Interviewer: This site on the antibiotic biosynthesis monooxygenase from Luteimonas mixes positively charged arginines, greasy side chains and strand backbone. How can one nanobody satisfy all three?

The target sequence: MPTSHADARYGLTGTMRATPGNRDAVVALLLRDVAELKPAGCHLYVVGLDPEDADLIRVTEVWDSRQAHRDSLQLPSVRAAIAEAMPMLTGEFTRTEFSAVGGLGLPE

The starting nanobody: QVQLQESGGGLVQAGGSLRLSCAASGNFTDDDLFGWYRQAPGKEREFVAGIILGFTFYADSVKGRFTISRDNAKNTVYLQMNSLKPEDTAVYYCAAGTEDSTEDYWGQGTQVTVSS

Predicted starting complex, target first:
Amino acid sequence: MPTSHADARYGLTGTMRATPGNRDAVVALLLRDVAELKPAGCHLYVVGLDPEDADLIRVTEVWDSRQAHRDSLQLPSVRAAIAEAMPMLTGEFTRTEFSAVGGLGLPE
Amino acid sequence: QVQLQESGGGLVQAGGSLRLSCAASGNFTDDDLFGWYRQAPGKEREFVAGIILGFTFYADSVKGRFTISRDNAKNTVYLQMNSLKPEDTAVYYCAAGTEDSTEDYWGQGTQVTVSS
């Protein structure tokens, strides 16, 4: 069955920059406890390494709704990961929202 | 797009207080991570404090002395700095997610100088 735009989910993509030497440690924190995200309404959570910038991390996410994403930020595991990661980040962030209308690997 | 402007720095004696402001313009919500960073001469820029959804995070060096807060009605994030030490002397920068990465990333910041 084709997915209509009325069923669009909340998409979020962004970057963050680790302080030199800390990218792998930040990535490990971002990937810790990721199994908790699915019951919280996450459908896609991809953490990527920028191929040209050794400090840059890319993250792309798809959620049931913006509210589901907001609720996930209250999870103790997520708050702990943020608290541990912040000292290893430079404060250079980007963030873009989009309507996720479908895709291979996403639920119909 | 979000634009950020820091203010509230100045000269203060050790043990004193200052409140920094980070005024944001454009469309943002409280699920955007906001952070304060600082850079002293000859040192790397370091994390000071962050806030997302009312949850606050602090570097160990400032815990119990600094408080970050957010006024959603004014699109402004504050850093209340109490019990200031000479070691807190730095340029303080506000950071949040932005879609425009071609401009000066940190701007000018706001200078905080703590004297004995």
């Amino acid at each position: 069955m084709p997915t209509s735009h009325a069923d669009a989910r909340y998409g979020l993509t962004g970057t963050m920059r680790a302080t030199p030497g800390n990218r792998d440690a930040v990535v490990a924190l971002l990937l810790r406890d990721v199994a908790e995200l699915k019951p919280a309404g996450c459908h896609l959570y991809v953490v990527g390494l920028d191929p040209e910038d050794a400090d840059l991390i890319r993250v792309t996410e798809v959620w049931d709704s913006r509210q589901a994403h907001r609720d996930s930020l209250q999870l103790p595991s997520v708050r702990a990961a943020i608290a541990e990661a912040m000292p290893m980040l430079t404060g250079e962030f980007t963030r873009t929202e989009f309507s996720a209308v479908g895709g291979l690997g996403l639920p119909e | 797009q979000v634009q950020l402007q820091e203010s509230g720095g100045g000269l203060v004696q050790a043990g004193g207080s200052l409140r920094l402001s980070c005024a944001a313009s454009g469309n943002f919500t409280d699920d955007d991570l906001f952070g304060w960073y600082r850079q002293a001469p000859g040192k790397e820029r370091e994390f000071v404090a962050g806030i997302i959804l009312g949850f606050t995070f602090y570097a160990d060096s400032v815990k119990g002395r600094f408080t970050i807060s957010r006024d959603n009605a004014k699109n402004t994030v504050y850093l209340q700095m109490n019990s200031l030490k000479p070691e807190d002397t730095a340029v303080y920068y506000c950071a949040a997610g932005t879609e425009d990465s071609t401009e000066d990333y940190w701007g000018q910041g706001t200078q905080v100088t703590v004297s004995s």

Designer: Every structure and outcome here is a computational prediction, not a measurement. Numbering runs sequentially along each chain, without an antibody scheme. Initially, the binder's CDR1 aspartates pair with target Arg66, Arg70 and Arg95, CDR2 lies against helical residues, and CDR3 and the framework meet the stretch from target Thr90 to Phe93.

Interviewer: What does p.Phe57Trp do in CDR2?

Designer: Predicted binding is greatly reduced. Phe57 rests against target Ile82 and Ala83, whereas the tryptophan design cannot be placed reliably. The larger ring may not fit there.

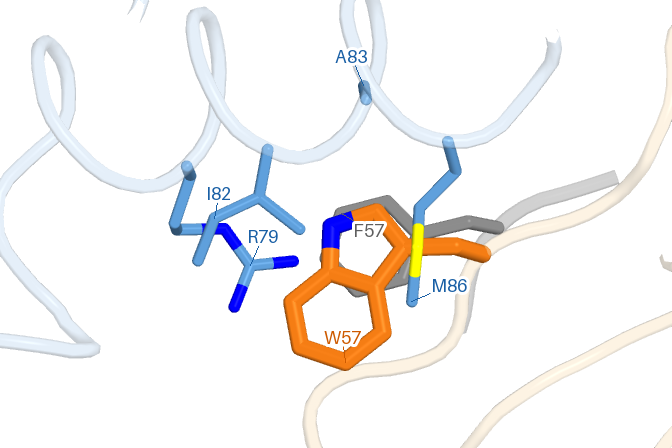
Binder p.Phe57Trp near target Arg79, Ile82, Ala83 and Met86, with the old side chain gray, the new one orange and target residues blue. Here and below, any dashes link polar atoms that lie close in one sampled model; the description keeps to bonds found in a majority of the models.

Interviewer: And p.Glu99Tyr in CDR3?

Designer: Predicted binding is sharply reduced. Glu99 only grazes target Arg95 and Thr96. Tyrosine lies against target Arg66 and Glu97, but binder Asp30 loses its salt bridge to Arg70 and binder Ile52 leaves Leu73. The new contact seems to cost established ones.

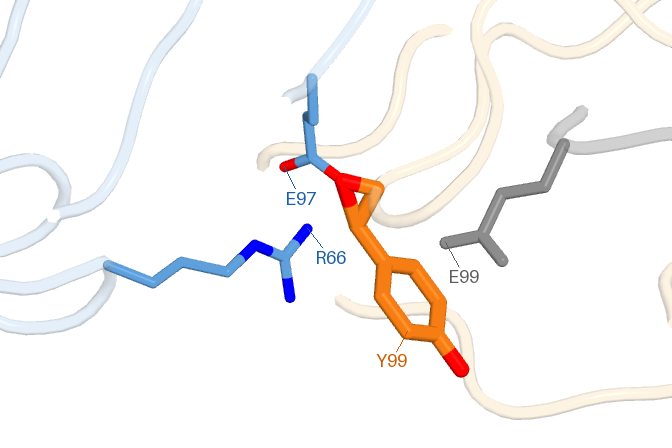
Binder p.Glu99Tyr near target Arg66 and Glu97, with the old binder overlaid on the new pose.

Interviewer: What about its neighbor, with p.Thr98Leu?

Designer: The design has much reduced predicted binding. Thr98 makes a backbone hydrogen bond with target Phe93; leucine yields no trustworthy pose. Leucine has the same backbone groups, so that bond alone doesn't explain the result.

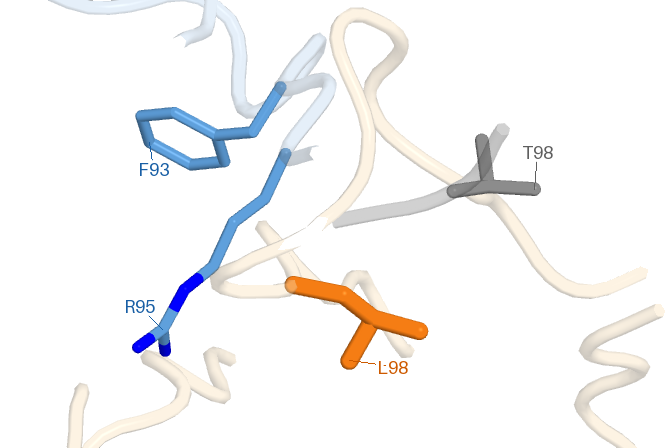
Binder p.Thr98Leu near target Phe93 and Arg95, with the variant overlaid on the earlier pose.

Interviewer: How does p.Asp32Glu/p.Phe55Thr fare?

Designer: Predicted binding is improved, and this becomes the parent sequence. In CDR1, the longer Glu32 keeps the salt bridge to target Arg95 and also lies along it. In CDR2, Thr55 retains phenylalanine's contact with target Arg79 but releases Gln74, which now hydrogen-bonds to the backbone of binder Leu53. Neither mutation can be credited alone.

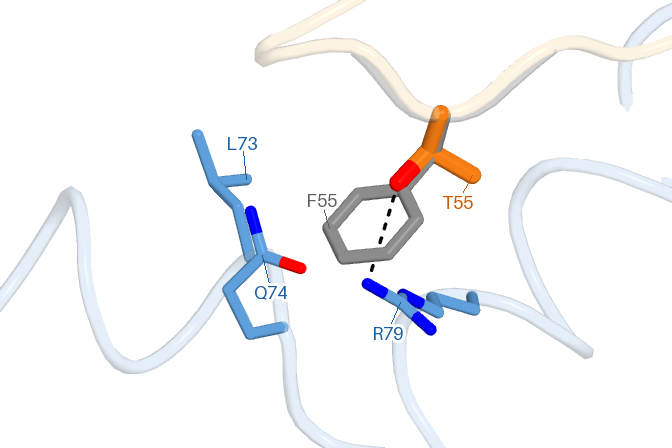
Binder p.Phe55Thr near target Leu73, Gln74 and Arg79.

Interviewer: On that parent sequence, what follows from p.Glu99Pro?

Designer: Greatly reduced predicted binding. Like glutamate, proline hardly reaches the target, but binder Thr98 loses its backbone bonds to Phe93 and Arg95, and binder Trp106 leaves Glu92. Proline may distort the loop. Both replacements at 99 also remove a negative charge near arginines.

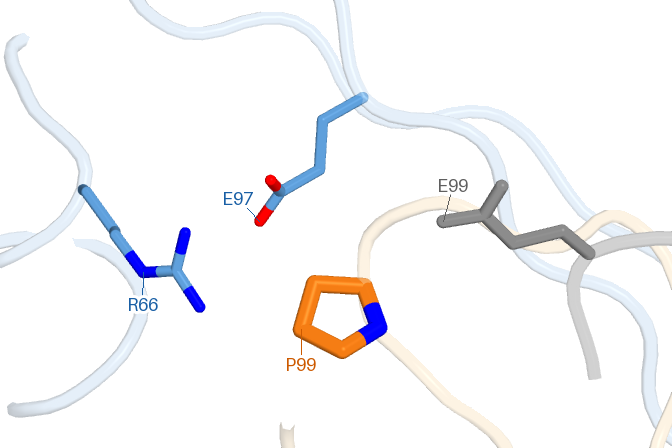
Binder p.Glu99Pro near target Arg66 and Glu97, with the old binder overlaid on the new pose.

Interviewer: And p.Leu53Ser/p.Ser101Ala?

Designer: Predicted binding is strongly reduced. Ser53 keeps the backbone bond to target Gln74 but loses leucine's packing against Arg70 and Leu73. In CDR3, Ala101 trades contact with target Thr94 for a backbone bond to Arg95. Binder Asp31's bridge to Arg95 also goes. Lost hydrophobic cover is a plausible cause, though the mutations aren't separated.

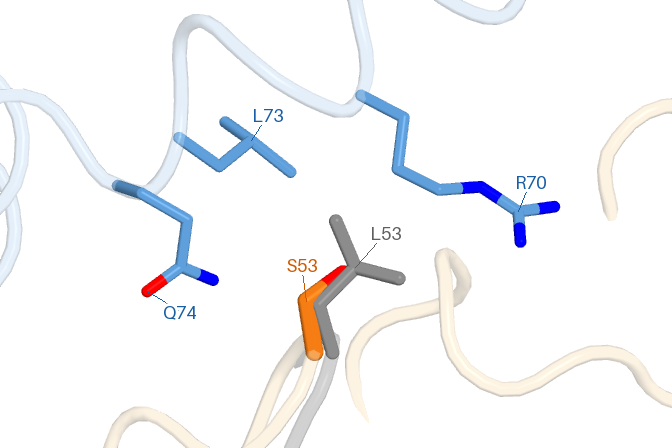
Binder p.Leu53Ser near target Arg70, Leu73 and Gln74.

Interviewer: What happens with p.Thr102Ser in CDR3?

Designer: Predicted binding is essentially unchanged, so the parent sequence stays. Neither residue touches the target consistently, which probably makes the missing methyl group unimportant.

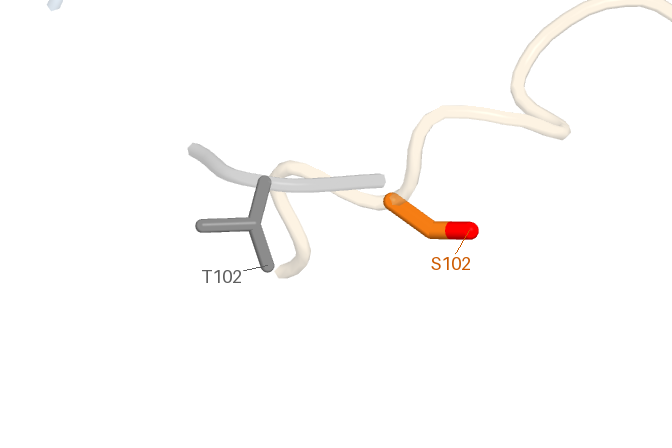
Binder p.Thr102Ser, with no target residue close enough to draw.

Interviewer: And p.Gly97Trp, in the same loop?

Designer: It leaves predicted binding much reduced. Glycine only brushes target Phe93, while tryptophan presses against it. Other contacts shift: binder Glu99 gains a bridge to Arg66 but approaches the like-charged target Glu97, and binder Asp31 loses its bridge to Arg95. The bulk probably displaces the loops.

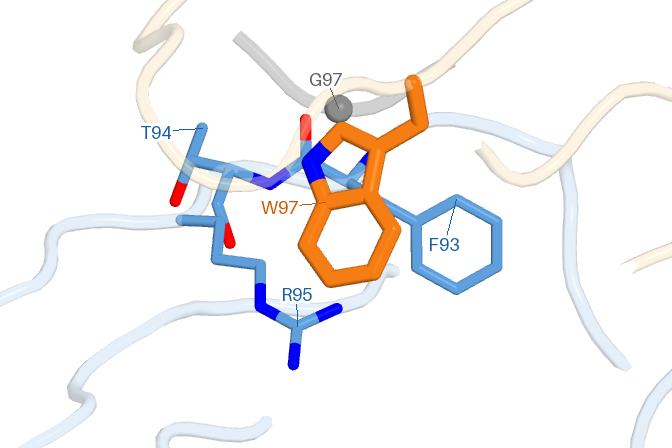
Binder p.Gly97Trp near target Phe93, Thr94 and Arg95.

Interviewer: How about p.Phe57Asn?

Designer: Predicted binding is severely reduced, and no dependable pose emerges. A small polar amide presumably cannot replace the ring against target Ile82 and Ala83. Taken with tryptophan, this suggests that both shape and hydrophobicity matter.

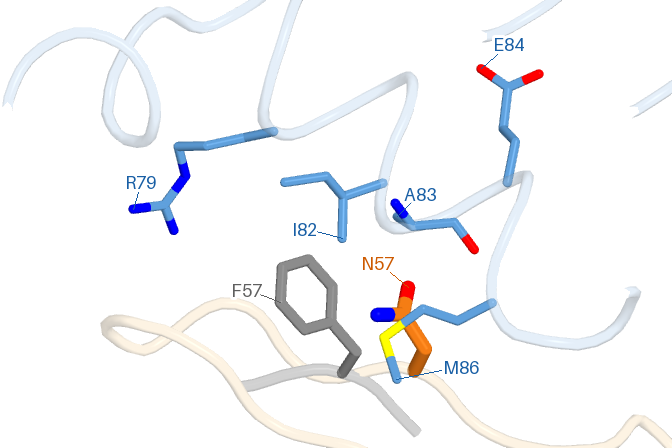
Binder p.Phe57Asn near target Arg79, Ile82, Ala83, Glu84 and Met86.

Interviewer: And p.Thr55Asn?

Designer: This design improves predicted binding and becomes the parent sequence. Like threonine, asparagine sits against target Arg79, but it adds a hydrogen bond to Gln74. Its amide seems well suited to these polar neighbors.

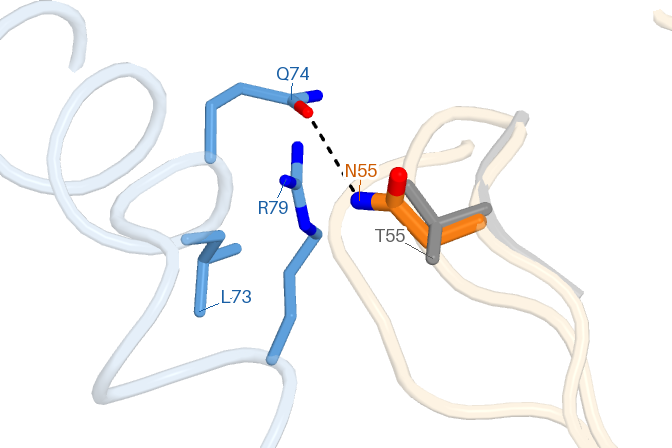
Binder p.Thr55Asn near target Leu73, Gln74 and Arg79.

Interviewer: What does p.Leu33Tyr do in CDR1?

Designer: Predicted binding is heavily reduced. Both residues contact target Met86 and Phe93, but with tyrosine, binder Glu32 loses Arg95 and framework Tyr37 loses its bond to the backbone of target Gly91. The larger ring may push its neighbors out of position.

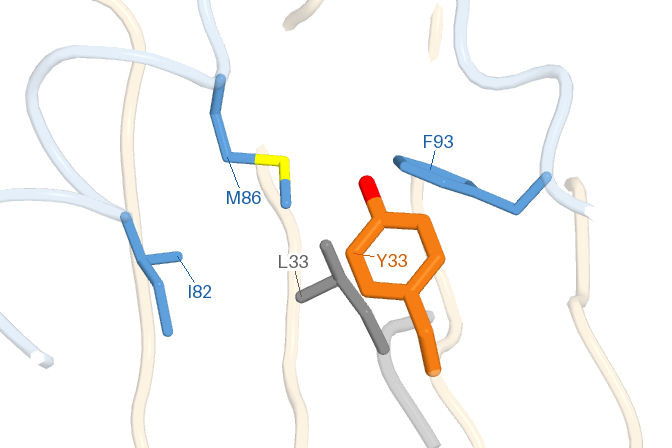
Binder p.Leu33Tyr near target Ile82, Met86 and Phe93.

Interviewer: And p.Asp104Asn in CDR3?

Designer: Predicted binding is improved, giving a new parent sequence. Aspartate has no stable contact, whereas asparagine hydrogen-bonds to the backbone of target Gly91 and Phe93 and nestles against Phe93. An amide can donate hydrogen bonds, unlike a carboxylate, and losing the charge may help near target Glu92. Binder Glu99 also gains a bridge to Arg66, although Thr29 and Tyr37 of the binder lose hydrogen bonds.

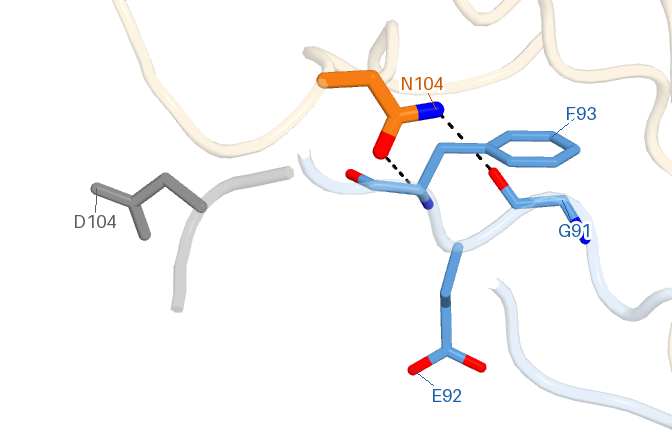
Binder p.Asp104Asn near target Gly91, Glu92 and Phe93, with the old binder overlaid on the new pose.

Interviewer: What comes of p.Ile52Trp/p.Phe57Val in CDR2?

Designer: Predicted binding is greatly reduced. Position 52 leaves target Leu73 for Arg79, Ile82 and Ala83, the patch Phe57 now covers, while Val57 shifts toward Met86 and Pro87. Binder Asp31 loses its bridges to Arg66 and Arg95. Refilling the patch from elsewhere apparently doesn't preserve the interface, though either mutation could be responsible.

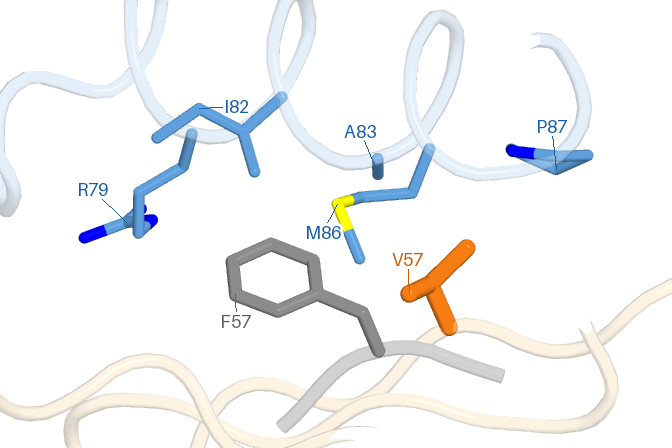
Binder p.Phe57Val near target Arg79, Ile82, Ala83, Met86 and Pro87.

Interviewer: What about p.Thr102Ser on the current parent sequence?

Designer: Predicted binding is again about the same. Thr102 now touches target Thr94 and bonds backbone to backbone with Arg95. Serine keeps only that bond, so the side-chain contact seems dispensable.

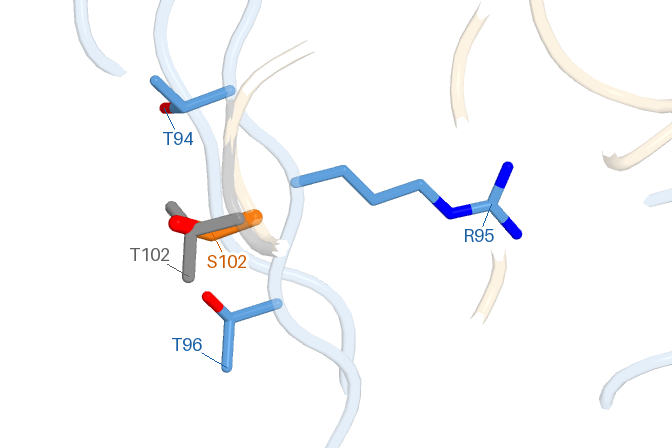
Binder p.Thr102Ser near target Thr94, Arg95 and Thr96.

Interviewer: And p.Phe57Thr?

Designer: Here predicted binding is sharply reduced. Threonine touches target Ala83 and Met86 but misses Arg79 and Ile82. Hydrogen bonds appear elsewhere, yet binder Glu32 and Glu99 lose their salt bridges. Phenylalanine's fit probably steadies the whole pose.

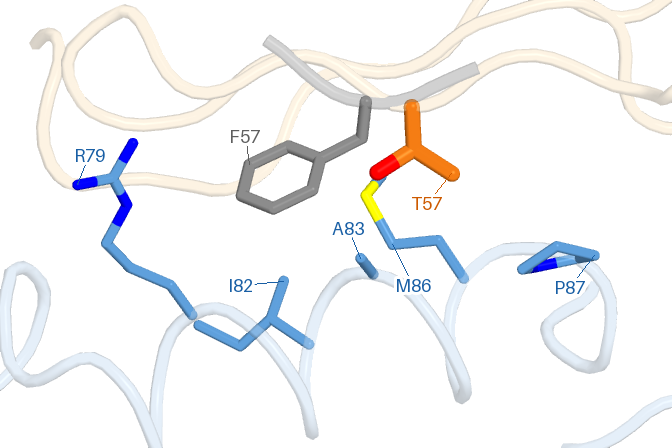
Binder p.Phe57Thr near target Arg79, Ile82, Ala83, Met86 and Pro87.

Interviewer: How does p.Thr102Val compare?

Designer: It leaves predicted binding practically unchanged, and the parent sequence stands. Valine, shaped like threonine, keeps the contact with target Thr94 and the backbone bond to Arg95, though binder Asp31 loses its own backbone bond there. The hydroxyl appears unnecessary.

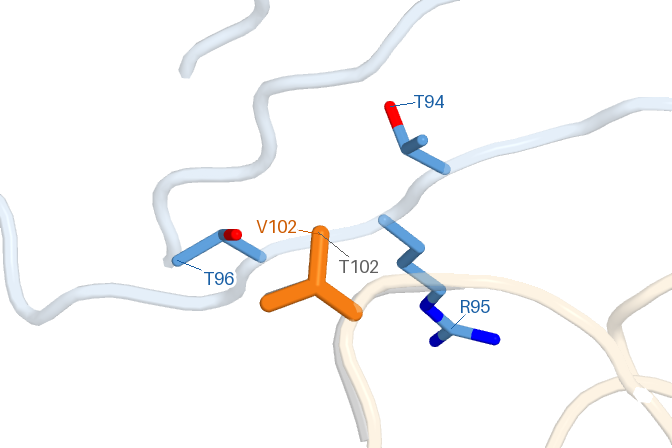
Binder p.Thr102Val near target Thr94, Arg95 and Thr96.

Interviewer: And p.Asp30Glu/p.Asp31Ser in CDR1?

Designer: Predicted binding is greatly reduced. Asp30 pairs with target Arg70, and Asp31 with Arg66, Arg70 and Arg95; neither replacement holds a lasting contact. Binder Asn104 also loses a bond to the Phe93 backbone. Removing the charge amid those arginines is a likely cause, but the longer Glu30 may contribute.

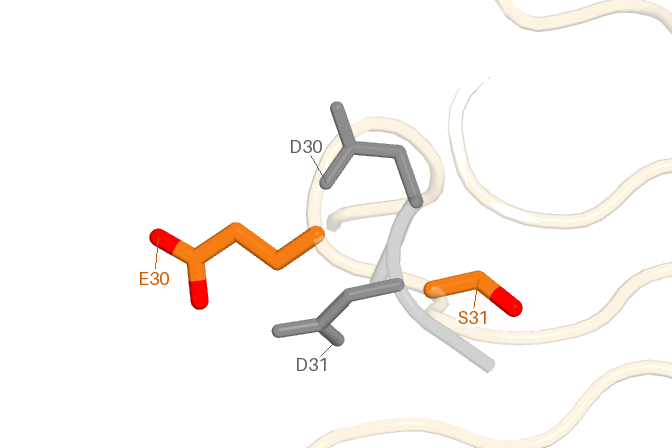
Binder p.Asp30Glu/p.Asp31Ser, with the old binder overlaid on the new pose and no target residue close enough to draw.

Interviewer: Which design comes out best overall?

Designer: The one carrying p.Asp32Glu/p.Phe55Asn/p.Asp104Asn. Its predicted binding is greatly improved over the start, and its interface is modelled with confidence.

Its sequence: QVQLQESGGGLVQAGGSLRLSCAASGNFTDDELFGWYRQAPGKEREFVAGIILGNTFYADSVKGRFTISRDNAKNTVYLQMNSLKPEDTAVYYCAAGTEDSTENYWGQGTQVTVSS

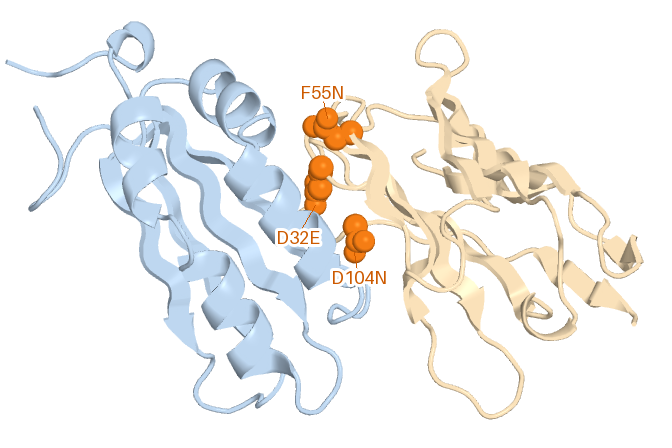
The final complex, with the target pale blue, the binder pale orange and side chains that differ from the start as orange spheres.

Interviewer: So what does this target want from a binder?

Designer: The predictions favor acidic side chains at binder positions 30, 31, 32 and 99, facing target Arg66, Arg70 and Arg95. They favor well-fitted hydrophobic residues: binder Leu33 against Met86 and Phe93, Ile52 and Leu53 against Leu73, and especially Phe57 against Arg79, Ile82 and Ala83. Framework Tyr37, Phe47 and Trp106 cover the stretch from target Met86 to Gly91. Neutral amides suit binder position 55, beside target Gln74, and position 104, beside the backbone of Gly91 and Phe93. Position 102 accepts threonine, serine or valine.

They disfavor bulky rings at binder positions 33 and 97, leucine at 98, tyrosine or proline at 99, and every tested replacement of Phe57. Shrinking Leu53 or neutralizing Asp31 also looks risky, though each appears only alongside another mutation. New contacts tend to be favored when the salt bridges to the target's arginines survive them.